User: The target is a STAS/SEC14 domain-containing protein: MQTLFSSAYLYIYLHRTTHPTLELHWLDFVPSADFRACIDELMRLARAHQAKALIADNRLLRALRQADLQWSGDVVFRGLSELGGQRFAAVESLDAMNRMGVQALVATVIPDTALTSQFFTTIEEARAWATAPL

The starting nanobody, numbered sequentially along its chain, is: EVKLVESGGGLVQPGGSLRLSCAASGFTSRINRNAWYRQTPGKQRDLVADIIKDDIIIYGDSVKGRFTISRDNTKNTVYLQMNSLKPEDTAVYYCTAVRRYPSGGRSVDESWGQGTQVTVSS

In silico complex, binder last:
Amino acid sequence: MQTLFSSAYLYIYLHRTTHPTLELHWLDFVPSADFRACIDELMRLARAHQAKALIADNRLLRALRQADLQWSGDVVFRGLSELGGQRFAAVESLDAMNRMGVQALVATVIPDTALTSQFFTTIEEARAWATAPL
Amino acid sequence: EVKLVESGGGLVQPGGSLRLSCAASGFTSRINRNAWYRQTPGKQRDLVADIIKDDIIIYGDSVKGRFTISRDNTKNTVYLQMNSLKPEDTAVYYCTAVRRYPSGGRSVDESWGQGTQVTVSS
Repeated sequence: MQTLFSSAYLYIYLHRTTHPTLELHWLDFVPSADFRACIDELMRLARAHQAKALIADNRLLRALRQADLQWSGDVVFRGLSELGGQRFAAVESLDAMNRMGVQALVATVIPDTALTSQFFTTIEEARAWATAPL
Repeated sequence: EVKLVESGGGLVQPGGSLRLSCAASGFTSRINRNAWYRQTPGKQRDLVADIIKDDIIIYGDSVKGRFTISRDNTKNTVYLQMNSLKPEDTAVYYCTAVRRYPSGGRSVDESWGQGTQVTVSS
């Protein structure tokens, strides 16, 4: 597993398995501008590596502004789908507001994409599902 | 500014244990992340374990349940306890340190040690 991006707010790893899979670890509360910058970097890396799956470990991510959450769903899920991505795995946040917001976002955006999504409580289960053969 | 020295590598039989140490000096108060990587000849470096903000611990899939990362802040030293060693764990092990920037920057100041060889006899 290779580190592609490191910041105060987000680490991004690459799995070199049967298909390229990006794994994100959010570290804390993230101000709006920094959150959007992190998502822009994520999409740059997803394009560069032709990501087929995305794992988001949201356990330490706090509540997001609704506008940022909606924007990120549109950018990430539709963008990943357009690249030929197929899977979105989320390890659910310990913050109930974040958990509810991400669940609602997935329910509204994912059906319009080619992605399949699933929620997990552990990173190990998320990895097993996201990196399984397509 | 951050200088890292690994130690504790060596030759061990399958099923054995080793404890790697990574001593940091310099501006260690700004370190946001420590990690262990390993590399076999002809392959890219593989993440073994990460410790972020001394609380968030991430292990690579191949070492989960066998290896433990920890940090002693009084000694500015990061450890990797390696149990139930297998021949496939044979590699050069590198420690890293990443210093925090004041805001969400694109890149970080990443320091690397010179590496320590671990050999598990087949």

Reply: All structures and binding outcomes here are computed predictions, not measurements.

User: What happens to binding with N to I at position 32, N to M at 34 and R to I at 106 of the binder?

Reply: Predicted binding improves greatly, and this variant becomes the template. In CDR3, R106 sits near the target's like-charged R44. In a shifted pose, I106 instead packs against target F5 and C38 and forms a backbone hydrogen bond with A8. In CDR1, I32 gains packing on target A8, while M34 makes no steady contact. Replacing repulsion with hydrophobic packing plausibly helps, though no mutation is isolated.

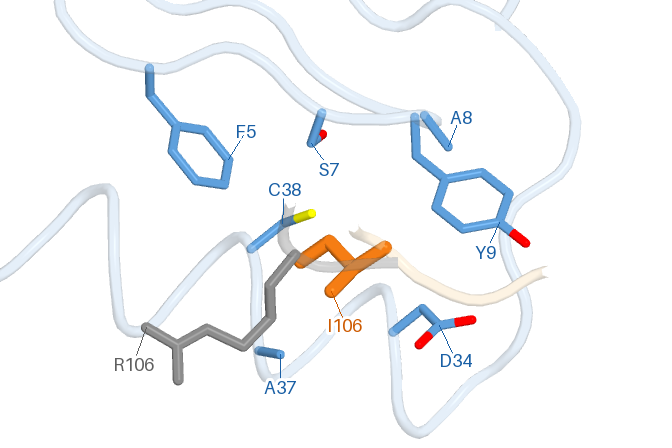
R to I at position 106 near target F5, A8 and C38, with the old binder overlaid on the new pose (old side chain gray, new orange, target blue). Only one of the repeated predictions is pictured each time, with dashes for its possible hydrogen bonds; the discussion ignores those that don't recur across predictions.

User: Good or bad for binding: K to W at position 53, G to F at 105 and I to R at 106?

Reply: Very bad, by prediction. In the template, K53 forms a salt bridge with target D28, G105 skims the surface and I106 supplies hydrophobic packing. The variant cannot be placed confidently on the target, so its contacts are unknown.

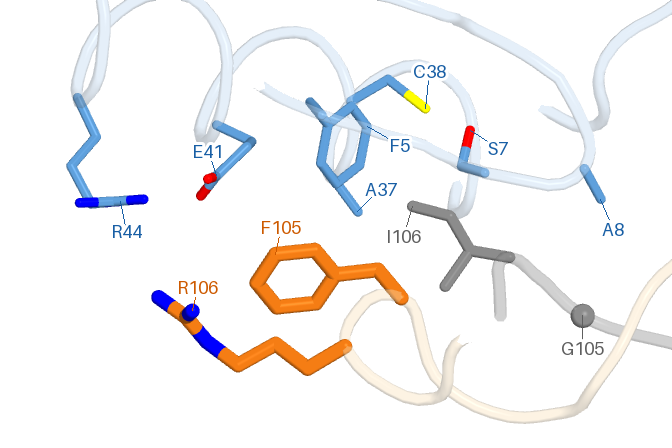
G to F at position 105 and I to R at 106, overlaid on the template's pose near target F5, C38 and R44.

User: Are R to G at position 30, D to G at 54 and Y to R at 101 likely to make the binder stickier?

Reply: Yes, it is predicted to be stickier, and becomes the template. In CDR2, D54 only grazes target L60, whereas G54 hydrogen-bonds to target R59 through its backbone. Nearby D50 and I52 gain packing on the target's aromatic strand residues, although some contacts elsewhere disappear. Glycine's flexibility may let the loop settle. Positions 30 and 101 make no steady contact but could act indirectly.

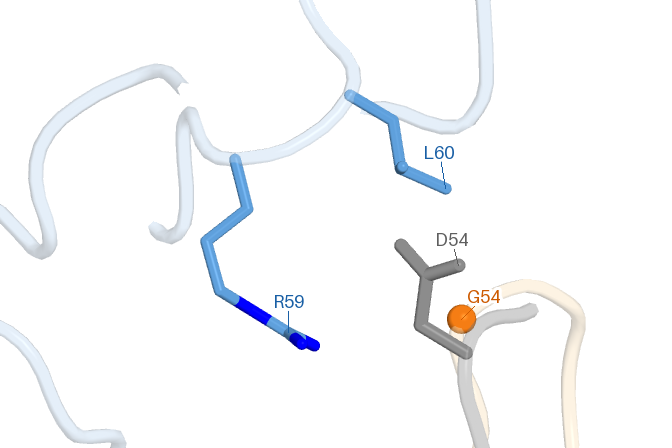
D to G at position 54 beside target R59 and L60, with the old binder overlaid on the new pose.

User: Characterise the binding outcome of I to N at position 58.

Reply: Predicted binding is about unchanged, so the template keeps I58. Both side chains rest against target M1 and Y13, and asparagine adds hydrogen bonds to Y13 and R127. These may just repay the cost of taking an amide out of water.

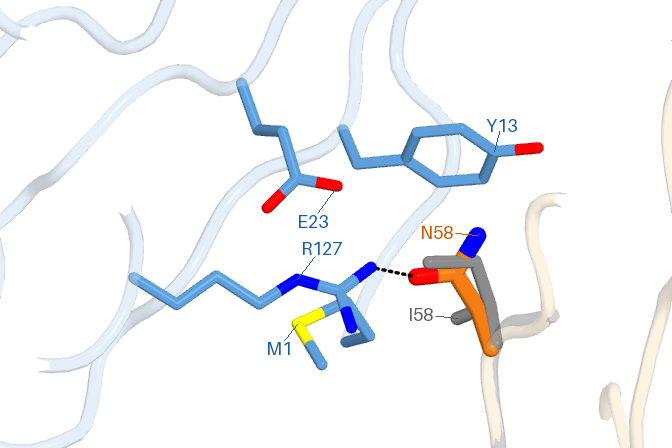
I to N at position 58 among target M1, Y13 and R127.

User: Do K to L at position 53, I to W at 57 and G to M at 105 compromise binding relative to the template?

Reply: Yes, predicted binding suffers badly. K53 pairs with target D28, hydrogen-bonds to the L27 backbone and lies against L27 and L60. Leucine merely brushes L60, and the larger residues at binder positions 57 and 105 still hardly reach the target. Losing lysine's polar contacts is a likely cause, though not an isolated one.

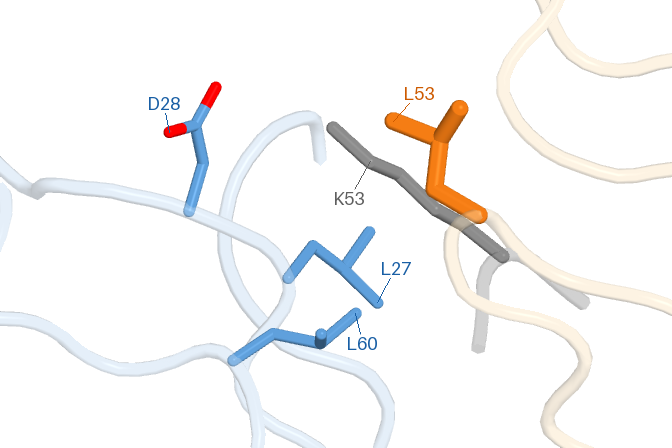
K to L at position 53 near target L27, D28 and L60.

User: I'm tempted to drop R to W at position 100 from the panel. Would that mean missing a better binder?

Reply: No, drop it; predicted binding declines sharply. R100 in CDR3 forms a salt bridge with target D28 and a hydrogen bond to the A8 backbone. Tryptophan keeps only the packing on A8, suggesting that bulk cannot replace positive charge here.

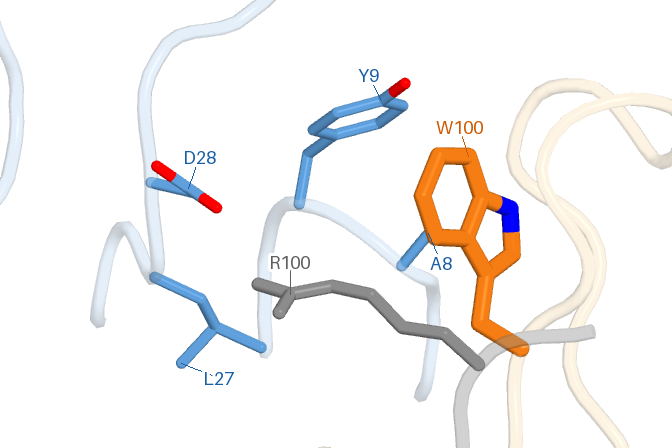
R to W at position 100 near target A8 and D28.

User: What happens if we go with Y to F at position 59?

Reply: Nothing really; predicted binding is roughly unchanged, and Y59 stays. Either ring at this CDR2 position only grazes target M1, so the hydroxyl seems dispensable.

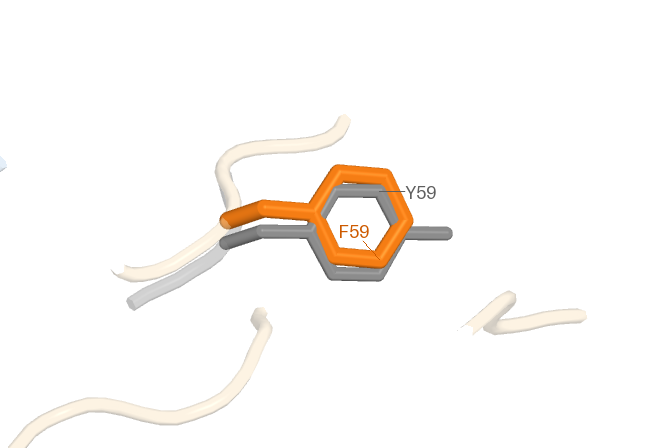
Y to F at position 59, with no target residue close enough to draw.

User: Good or bad: G to D at position 54, I to V at 56 and I to D at 58?

Reply: Bad, according to the prediction. Position 54 loses its backbone bond to target R59, and as the pose shifts, position 56 moves from target H25 and I123 to L60. D58 leaves target M1 and Y13 for H25 and a salt bridge with R59, but also approaches the target's negative D57. That repulsion and the loss of packing by binder D50 and I52 may outweigh the new contacts.

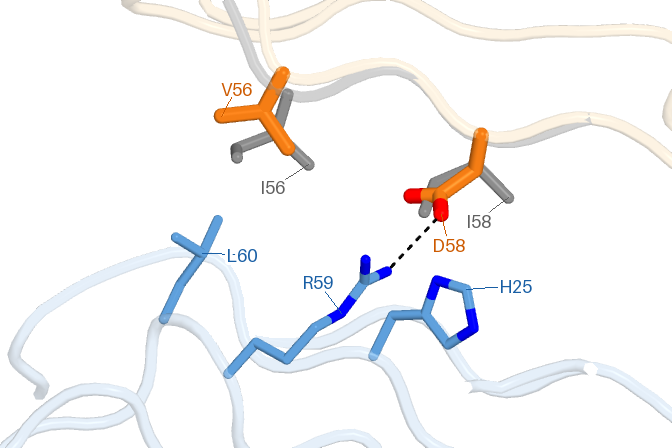
I to D at position 58 and I to V at 56 near target H25, R59 and L60, with the old binder overlaid on the new pose.

User: Are I to R at position 32, G to Y at 54 and I to V at 106 likely to make it stickier?

Reply: No, it is predicted to be far less sticky. R32 trades packing on target A8 and L27 for a salt bridge with D28, and Y54 loses the bond to target R59. The shorter V106 keeps its backbone bond but no longer packs against target F5 or C38. Any of these losses could contribute.

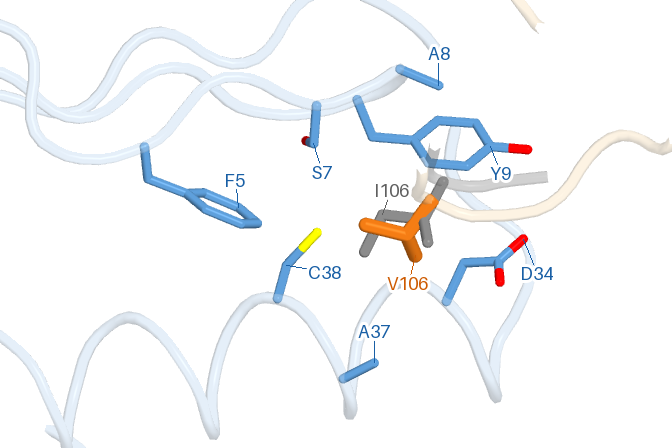
I to V at position 106 near target F5, Y9, D34 and C38.

User: Characterise the outcome of I to S at position 56.

Reply: Improved binding is predicted, making this the new template. I56 leans on target H25 and I123, while serine hydrogen-bonds to H25 and R59. A small hydroxyl appears to suit these polar partners better, even though binder I52 loses its packing on target Y11.

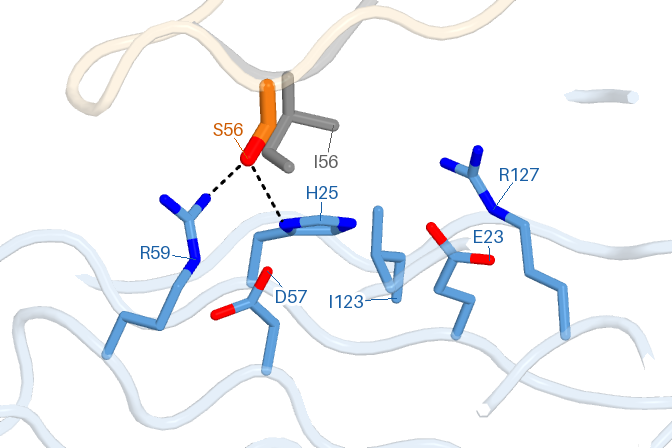
I to S at position 56 near target H25, R59 and I123.

User: Do S to D at position 56, Y to V at 59 and R to Q at 100 compromise binding?

Reply: Yes, severely, in the prediction. D56 rests on target L60 without serine's hydrogen bonds, and neutral Q100 touches target A8 but cannot form the D28 salt bridge. V59 gains a backbone bond to target R127, apparently too little to compensate.

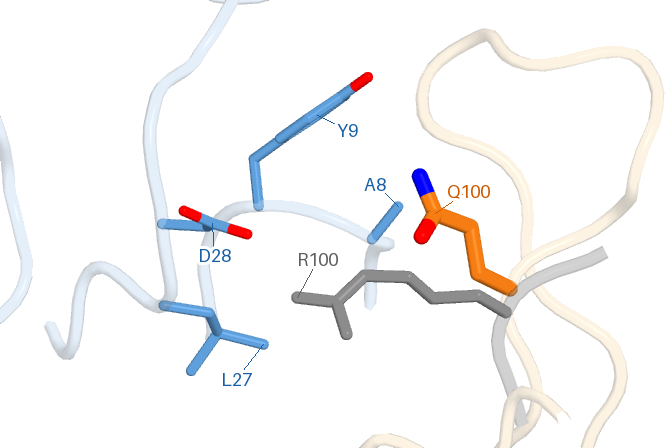
R to Q at position 100 near target A8 and D28.

User: Would dropping I to P at position 32 mean missing a better binder?

Reply: No, drop it; modelled binding declines. I32 sits against target A8 and L27, while proline has no lasting contact. The pose shifts, and binder R33 and D50 lose their hydrogen bonds to target T3 and Y13. Proline's rigid backbone may reshape CDR1.

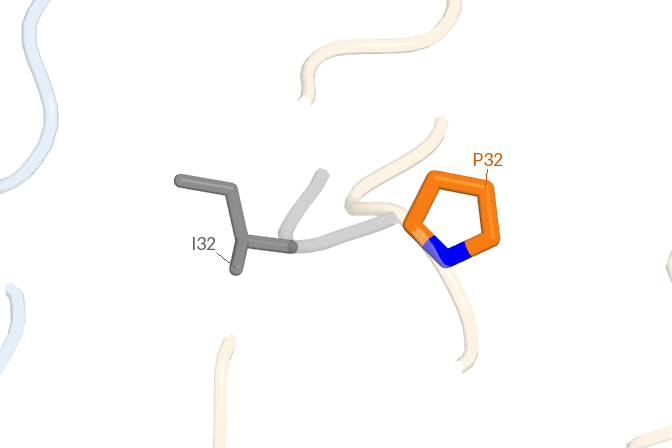
I to P at position 32, with the old binder overlaid on the new pose and no target residue close enough to draw.

User: What happens with I to D at position 58, S to D at 103 and I to F at 106?

Reply: Predicted binding gets much weaker. F106 keeps isoleucine's contacts and spreads onto target F5, S7 and D34, while D103 has no steady partner. D58 again pairs with target R59 near the like-charged D57, and the shifted pose loses contacts from binder I32, R33 and D50. Either that aspartate or the bulky ring might displace the binder.

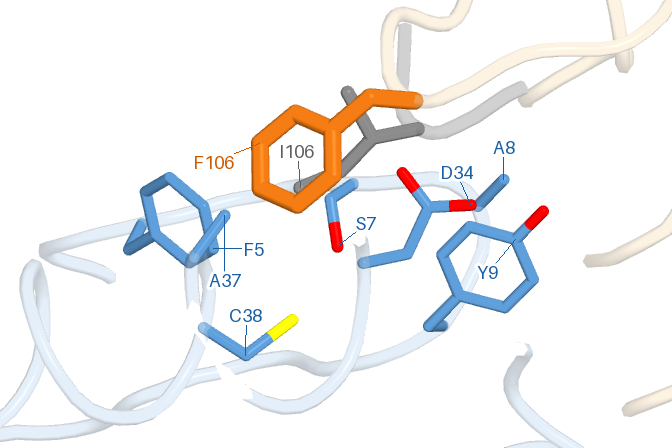
I to F at position 106 near target F5, S7, Y9, D34 and C38.

User: Good or bad: I to D at position 58, G to F at 105 and I to Q at 106?

Reply: Very bad for predicted binding. The hydrophobic I58 and I106 both turn polar, and a large ring replaces a glycine close to the target. No reliable pose emerges, so contacts cannot show which matters most.

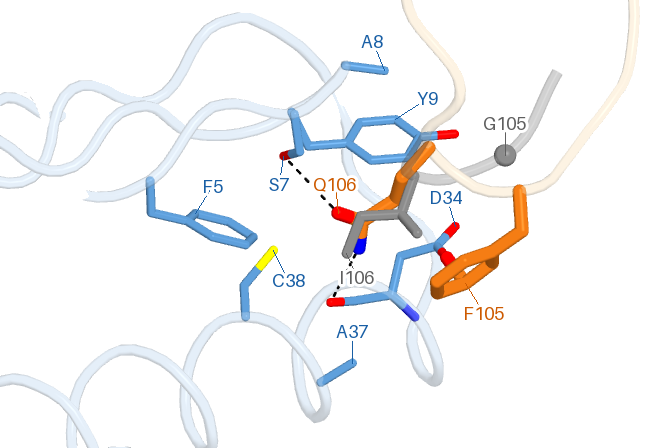
I to Q at position 106 and G to F at 105 near target A8, Y9 and C38.

User: Are I to Q at position 57, R to H at 100 and V to K at 108 likely to make it stickier?

Reply: No, it is expected to be much less sticky. H100 contacts target A8 and Y9 but gives up the D28 salt bridge. K108 moves from valine's place on target S7 and A8 to S6 and S7, and position 57 stays peripheral. The lost salt bridge would fit the other results at position 100, though K108 may contribute.

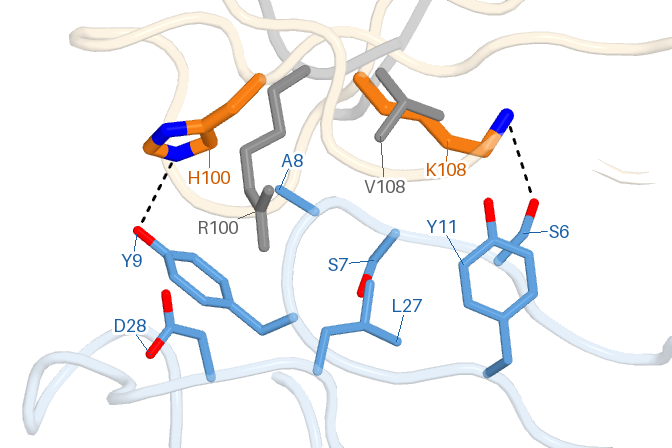
V to K at position 108 and R to H at 100 near target S6, S7, Y9 and D28.

User: Which design is best overall?

Reply: The template that gains S56, which is predicted to bind far better than the start. It also carries G30, I32, M34, G54, R101 and I106: EVKLVESGGGLVQPGGSLRLSCAASGFTSGIIRMAWYRQTPGKQRDLVADIIKGDSIIYGDSVKGRFTISRDNTKNTVYLQMNSLKPEDTAVYYCTAVRRRPSGGISVDESWGQGTQVTVSS

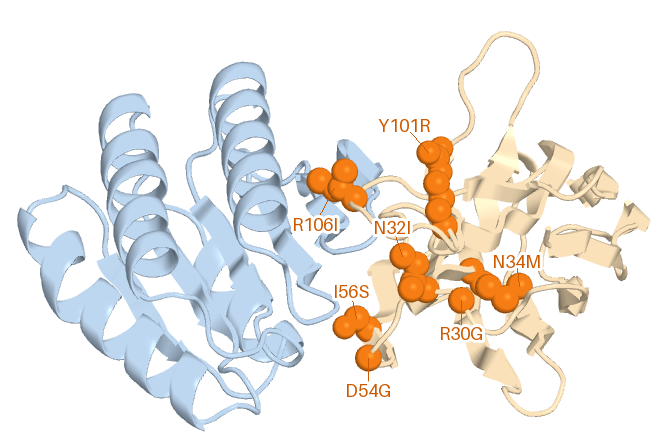
The final complex, with the target pale blue, the binder pale orange and side chains that differ from the start as orange spheres.

User: What does this target want from a binder?

Reply: The predictions favor positive side chains at binder positions 53 and 100 to pair with target D28, with the cleaner evidence for R100. They favor aliphatic I32, I106 and V108 around the target's S7 to Y9 loop, with I106 also reaching helix residue C38. In CDR2, small G54 and S56 supply hydrogen bonds around target R59 and H25. Binder R33, D50, I52 and I58 cover the target's strands, and N58 or F59 is tolerated.

The predictions argue against replacing R100 or putting proline at 32. Aspartate at 58, bulk at 54 or 105, and replacements for K53 or I106 also look unfavorable, though each appears only alongside other mutations.